# Design review: a minibinder for the C1q domain of mouse multimerin-1

The surface covered by the starting binder was a patch of loops and neighbouring strand residues on the C1q domain of mouse multimerin-1, where exposed hydrophobic side chains lay among polar groups. The binder was a helical miniprotein of 69 residues.

Target sequence: RYAPMVAFFVSHTHGMTAPGPILFNDLSVNYGASYNPRTGKFRIPYLGVYIFKYTIESFSAHISGFFVVDGVDKLRFESENADNEIHCDRVLTGDALFELNYGQEVWLRLVKGTIPIKYPPVTTFSGYLLYRT

Starting binder sequence: DIVEEMLRDEQFVEMSVMMSDDTLREVVKDYVSYILDRRGEEVSEEEFERLVEEAFEIMREVRDERRRQ

Predicted complex (target, then binder):
Amino acid sequence: RYAPMVAFFVSHTHGMTAPGPILFNDLSVNYGASYNPRTGKFRIPYLGVYIFKYTIESFSAHISGFFVVDGVDKLRFESENADNEIHCDRVLTGDALFELNYGQEVWLRLVKGTIPIKYPPVTTFSGYLLYRT
Amino acid sequence: DIVEEMLRDEQFVEMSVMMSDDTLREVVKDYVSYILDRRGEEVSEEEFERLVEEAFEIMREVRDERRRQ
């Protein structure tokens, strides 16, 4: 019996200074071809439980945004540097575990702040099908 | 000199090329605030705003020159 391979691990290297979908331009893993680097969205190929992780490096003193499922903001990420340090190398991480159905889309939306140009990258997004249901 | 410190920050200058005027002004404001705090300097709100505007104008010129290259 074969289980479908659904996994992605993508990185952001080119920098971002305006609000919008965070586009991850460097694809290390994209089994099932479900992550689209032009839209920044992972499209769900099978009903199941999915785990996601994200890491966001901030270039600015304040950064905020959302983990989005089908256009609904499900989780917030936010950091305000109390020491007000530029180039602070502050790194936000988050995890998400959701049961999701075929055709739903998951992505990260930047609302405020900036993400640095950096290679090798710090800012990453990943996920995989943990369990079909 | 605040502006000289900002100009020596190669990553900031590189990132500035991608910034709108509004974004650049906001980041410059944060940077000026950071430098003043690190140096233990307190200035009036009026002086702070003057420093930020002066720094923004210089960094905008640097950004614009880099965009032309």

On the binder's second helix, Q11, F12 and M15 gathered around target F59, while E14, M15 and M18 lay against target I117. The third helix met target A61 and the loop from N84 to I86. All structures and outcomes described here were computed, and none was measured in an experiment.

## Design 1

When E to S at position 14 and E to D at position 26 were introduced, the modelled complex was probably weaker. Binder E14 had rested on target I117, but the shorter serine made no steady contact. Position 26 only grazed target K112 with either acid. Elsewhere the binder gained contacts with target I86 and lost some with F59, A61 and H87. Reduced cover of I117 may have contributed, though neither mutation was tested alone. The starting design remained the running best.

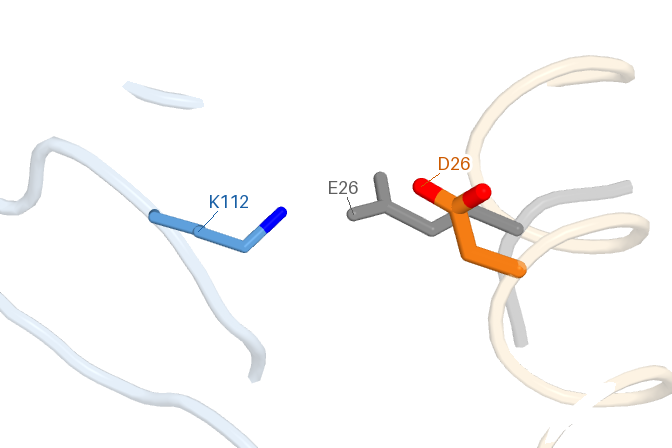
E to D at position 26 near target K112, with the old side chain in gray, the new one in orange and the target in blue. These views use one predicted model apiece and draw its polar contacts as dashes; the discussion ignores those that don't recur across predictions.

## Design 2

Scoring Q to M at position 11, E to L at position 14 and M to Q at position 18 suggested far poorer predicted binding. Binder Q11 had hydrogen-bonded to target H87, E14 had touched target I117, and M18 had lain across target G15, T17 and I117. The variant could not be placed reliably, so its contacts were unknown. Losing the polar group at 11, or adding one to the packed site at 18, may have been costly. The mutations were dropped.

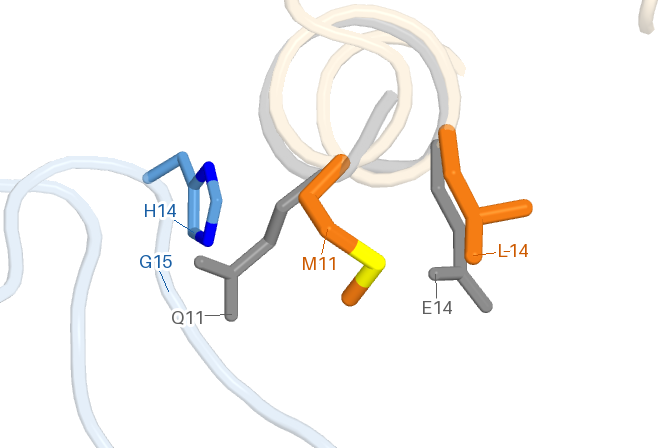
Q to M at position 11 and E to L at position 14 near target H14 and G15, with the old binder laid onto the new pose.

## Design 3

The binder carrying E to L at position 14, M to L at position 15 and M to N at position 18 was predicted to fall far short of the running best. Binder M15 had spanned target F59, P116 and I117, a reach that branched leucine might not reproduce. Asparagine also put a short polar group where M18 had packed. With no trustworthy pose, both explanations stayed tentative, and nothing was kept.

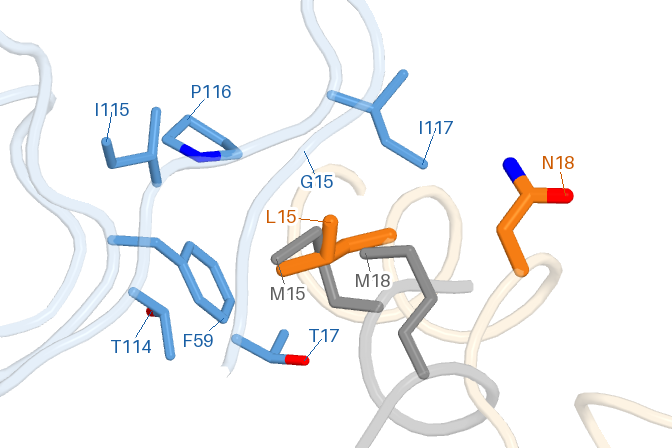
M to L at position 15 and M to N at position 18, with target G15, T17, F59 and T114 to I117.

## Design 4

As a variant of the running best, the design with E to W at position 14, M to T at position 18 and Y to N at position 31 was a far weaker binder in the prediction. Its placement was uncertain, and it was discarded. It shared a polar replacement of M18 with the previous two designs, which suggested a need for hydrophobic packing there. However, it also put a bulky ring where E14 had met target I117 and removed a tyrosine that had leaned on target I86.

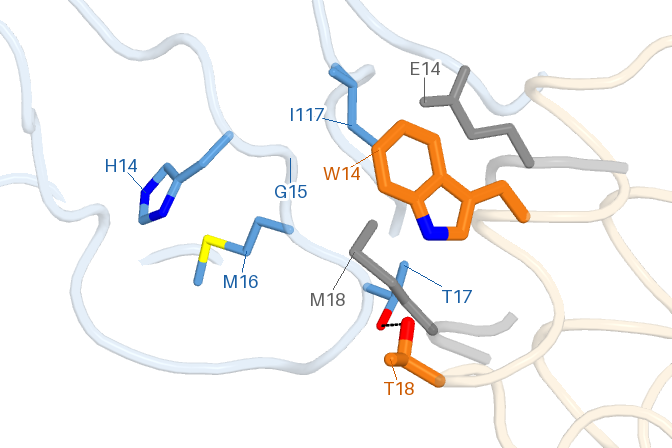
M to T at position 18 and E to W at position 14, with target H14 to T17 and I117.

## Design 5

For Q to R at position 11, M to F at position 19 and V to M at position 27, predicted binding was far lower. Binder Q11 and M19 had both bordered target F59, while V27 had only brushed target I86. Each replacement was larger, so crowding was plausible, but no dependable complex emerged to show it. The running best was unchanged.

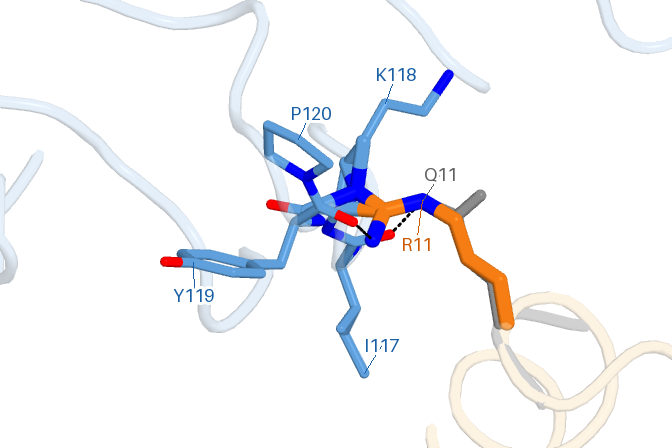
Q to R at position 11 near target I117 to P120, with the old binder superimposed on the new pose.

## Design 6

When T to L at position 23 and D to V at position 30 were introduced, the computed complex was far weaker. Binder T23 had made only glancing contact with target T17 and T114, whereas D30 had sat against target A61 and I86. The new contacts could not be established. Valine removed a carboxylate and is poorly suited to helices, and leucine may have been too large at 23. Neither was retained.

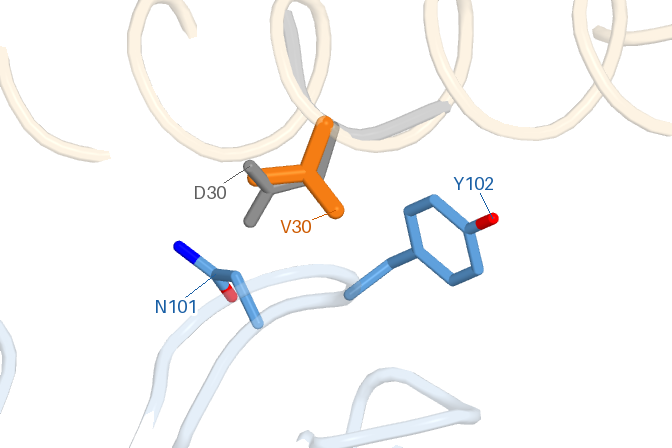
D to V at position 30 near target N101 and Y102, with the old binder laid onto the new pose.

## Design 7

Scoring Q to Y at position 11, F to N at position 12 and D to Y at position 30 pointed to far poorer predicted binding. The mutations removed the ring that binder F12 had set against target F59, and added large rings where Q11 had met target H87 and D30 had met target A61. Both contacting helices may have been disturbed, although the model gave no credible arrangement to inspect. The starting design still stood.

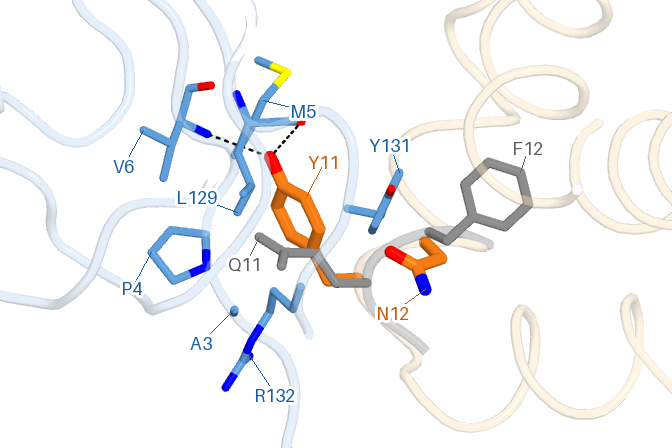
Q to Y at position 11 and F to N at position 12 near target A3 to V6, L129, Y131 and R132, with the old binder overlaid on the new pose.

## Design 8

The binder carrying D to E at position 30 slightly outperformed the running best in predicted binding. Aspartate had touched target A61 and I86. In this model glutamate no longer packed against I86, but it stayed on A61 and formed a hydrogen bond to its backbone. The extra methylene probably let the same acidic group reach a backbone donor. This design became the running best.

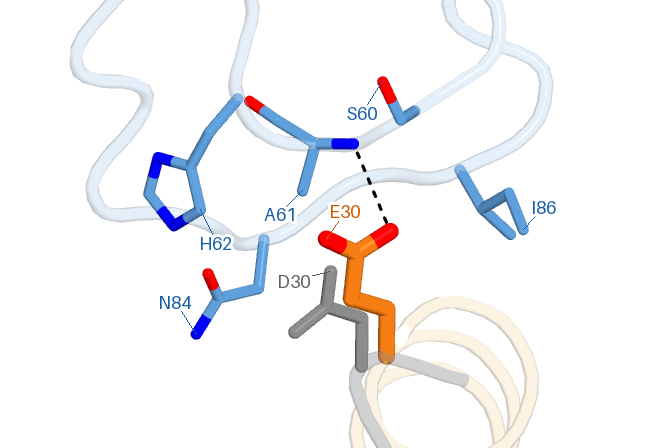
D to E at position 30, with target S60, A61, H62, N84 and I86.

## Design 9

As a variant of the running best, the design with V to M at position 13 and Y to R at position 31 was predicted to be a stronger binder. Position 13 had no steady target contact before or after, and R31 gave up the contact that Y31 had made with target I86. The contacts did not explain the gain. Both mutations were carried forward.

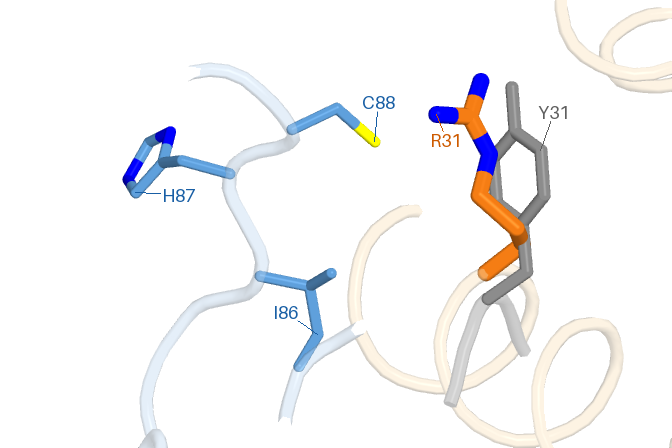
Y to R at position 31, with target I86, H87 and C88.

## Design 10

For S to L at position 16, Y to G at position 34 and D to R at position 37, computed binding held about steady. Binder D37 had scarcely reached target N84, whereas R37 formed salt bridges with target D83 and E85. Glycine gave up the packing of Y34 against target I86 and H87, and position 16 stayed out of contact. Better charge pairing may have offset lost packing, though contacts also shifted elsewhere. The mutations were not kept.

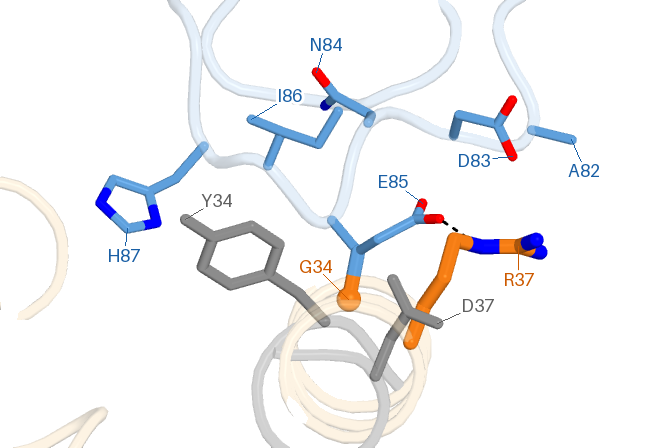
D to R at position 37 and Y to G at position 34, with target A82 to H87.

## Design 11

When E to L at position 14 and T to V at position 23 were introduced, the modelled complex was about as tight as before. Leucine lay on target I117 as glutamate had, and valine, close to threonine in shape, still only skimmed target T17 and T114. Binder Y34 traded target I86 for E85. The largely preserved contacts fitted the neutral result, and the running best stayed in place.

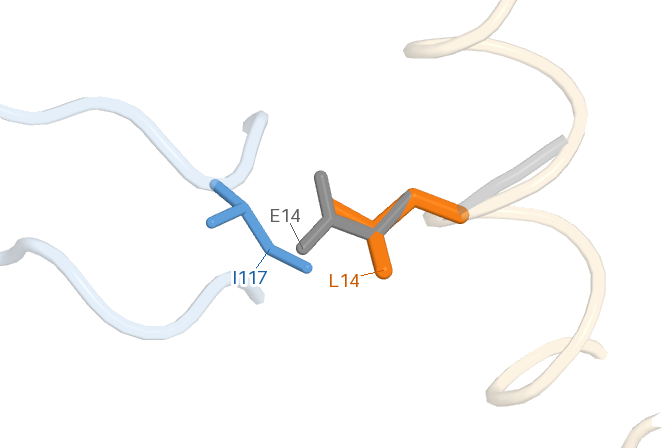
E to L at position 14, with target I117.

## Design 12

Scoring E to D at position 5, E to L at position 14 and Y to A at position 34 suggested essentially unchanged predicted binding. Position 5 made no steady contact, and L14 touched target I117 only lightly. Alanine at 34 kept target I86 but lost H87, which binder D9 and Q11 picked up. The tyrosine ring thus appeared dispensable. None of the three mutations was adopted.

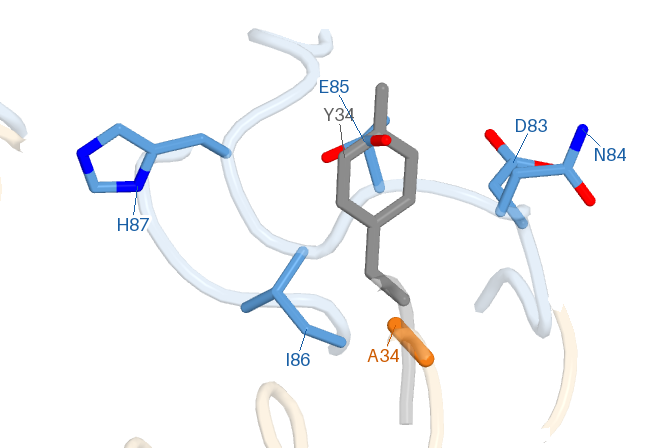
Y to A at position 34, with target D83 to H87.

## Design 13

The binder carrying E to S at position 30 and Y to L at position 34 was predicted to underperform the running best by a wide margin. In the running best, E30 had hydrogen-bonded to the backbone of target A61 and touched I86, while Y34 had covered target I86 and H87. The variant had no reliable pose and was dropped. Because position 34 had tolerated glycine and alanine, losing the long acid at 30 seemed the likelier cause, although leucine could not be ruled out.

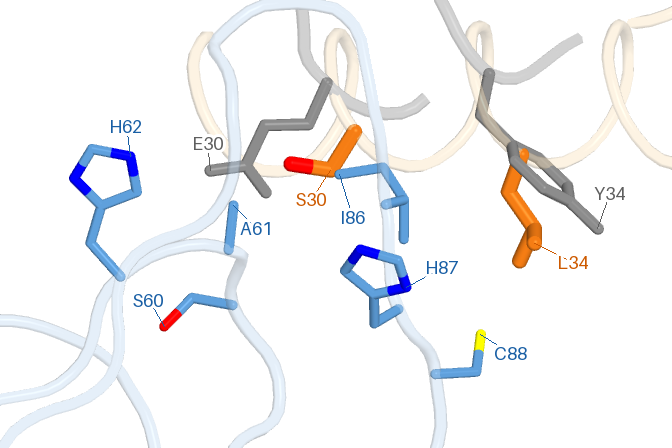
E to S at position 30 and Y to L at position 34, with target S60 to H62 and I86 to C88.

## Design 14

As a variant of the running best, the design with D to G at position 1 was expected to bind about equally well. Neither residue engaged the target from the binder's N terminus. Binder S33 gained a hydrogen bond to target N84 without evident benefit, and the mutation was left behind.

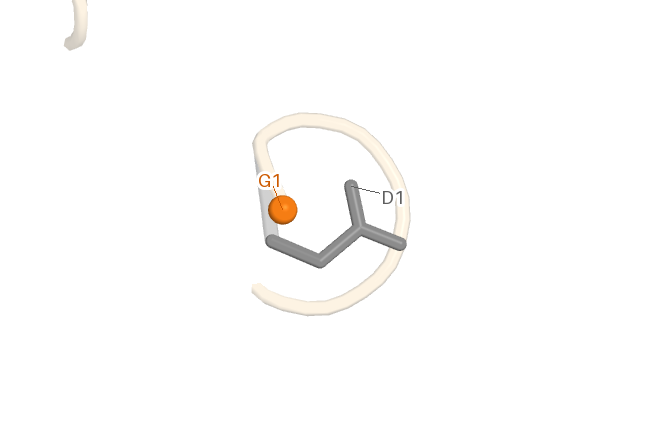
D to G at position 1, with no target residue close enough to be drawn.

## Design 15

For M to I at position 6, T to V at position 23 and D to K at position 37, predicted binding was slightly higher. Position 6 remained off the interface, and position 23 kept its faint contacts. Where D37 had merely grazed target N84, K37 lay against target E85 and formed a salt bridge with it. Replacing an acid with a base beside this acidic loop was the most plausible source of the gain, though it was not isolated. All three mutations entered the running best.

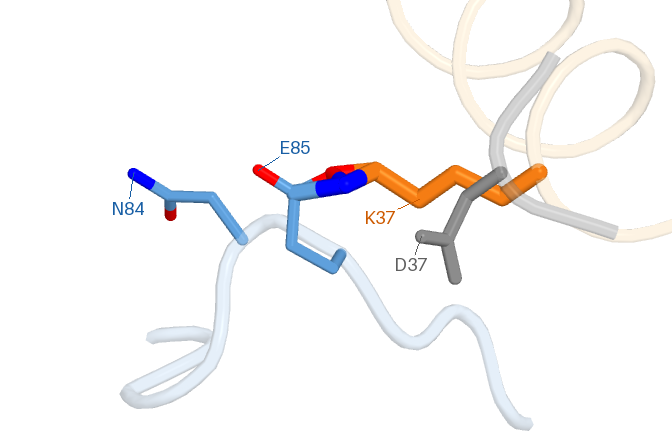
D to K at position 37, with target N84 and E85.

## Design 16

When V to A at position 3, E to L at position 14 and M to L at position 18 were introduced, the predicted strength of the complex hardly differed. Position 3 stayed out of contact, and L14 kept target I117. L18 reproduced methionine's packing against target G15, T17 and I117 and its backbone hydrogen bond to T17, suggesting that hydrophobic character mattered more than methionine itself. Binder K37 lost its salt bridge to target E85, while S33 gained a hydrogen bond there. The design was not taken forward.

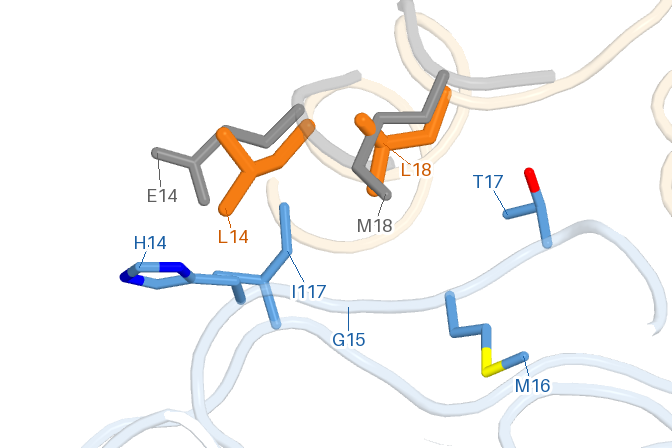
M to L at position 18 and E to L at position 14, with target H14 to T17 and I117.

## Design 17

Scoring E to L at position 14, V to L at position 27 and Y to G at position 34 suggested better predicted binding. Binder V27 had only just reached target F59, and the longer leucine settled against its ring. L14 kept target I117, G34 gave up target H87, and K37 lost its salt bridge. Since L14 and G34 had already appeared in neutral designs, fuller burial of target F59 was the leading explanation, but no variant isolated it. All three mutations were kept.

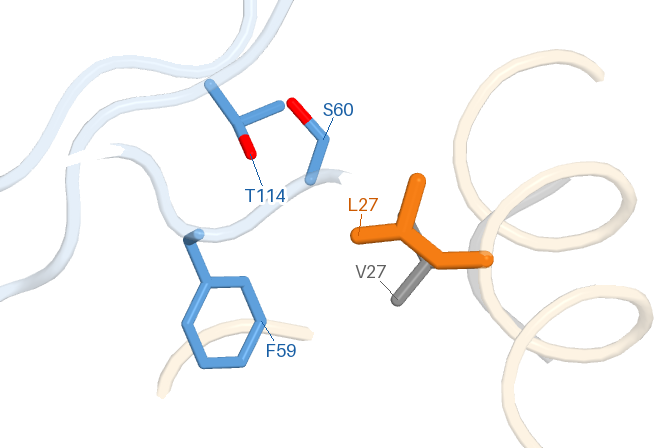
V to L at position 27, with target F59, S60 and T114.

## The overall best design

Design 17 was the overall best, combining the mutations of designs 8, 9, 15 and 17. It was predicted to bind far better than the start, and its interface was modelled with moderate confidence.

Final binder sequence: DIVEEILRDEQFMLMSVMMSDDVLRELVKERVSGILKRRGEEVSEEEFERLVEEAFEIMREVRDERRRQ

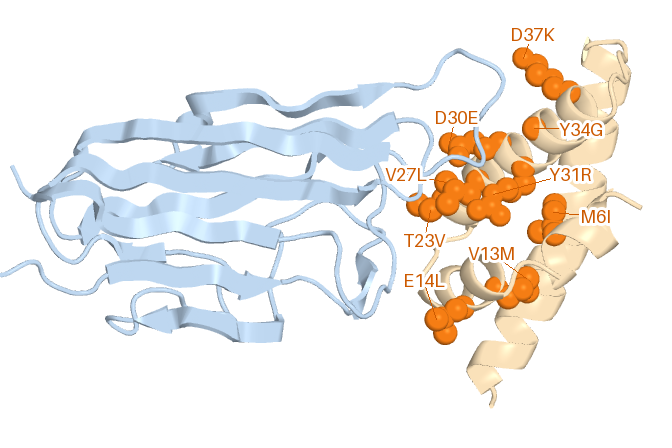
The whole final complex, with the target in pale blue, the binder in pale orange and the side chains that differ from the start as orange spheres.

## What this target wants from a binder

The predictions favored hydrophobic cover over target F59 and I117. Binder Q11, F12, M15, M19 and L27 surrounded F59, while L14, M15 and M18 covered I117 and Q11 hydrogen-bonded to its backbone. Position 18 accepted methionine or leucine, and position 14 accepted glutamate or leucine.

Around that core, the predictions favored glutamate at 30 reaching the backbone of target A61, the only gain traced to a single mutation. Binder E26 paired with target K112 in the final model. A basic residue at 37 suited the acidic loop around target E85, although its salt bridge did not persist, and position 34 could be small.

The predictions disfavored designs with polar residues at 18, with valine, tyrosine or serine at 30, or with replacements at 11, 12, 15 or 19. Each of those losses involved several mutations at once, so they marked changes to avoid without proving any single one responsible.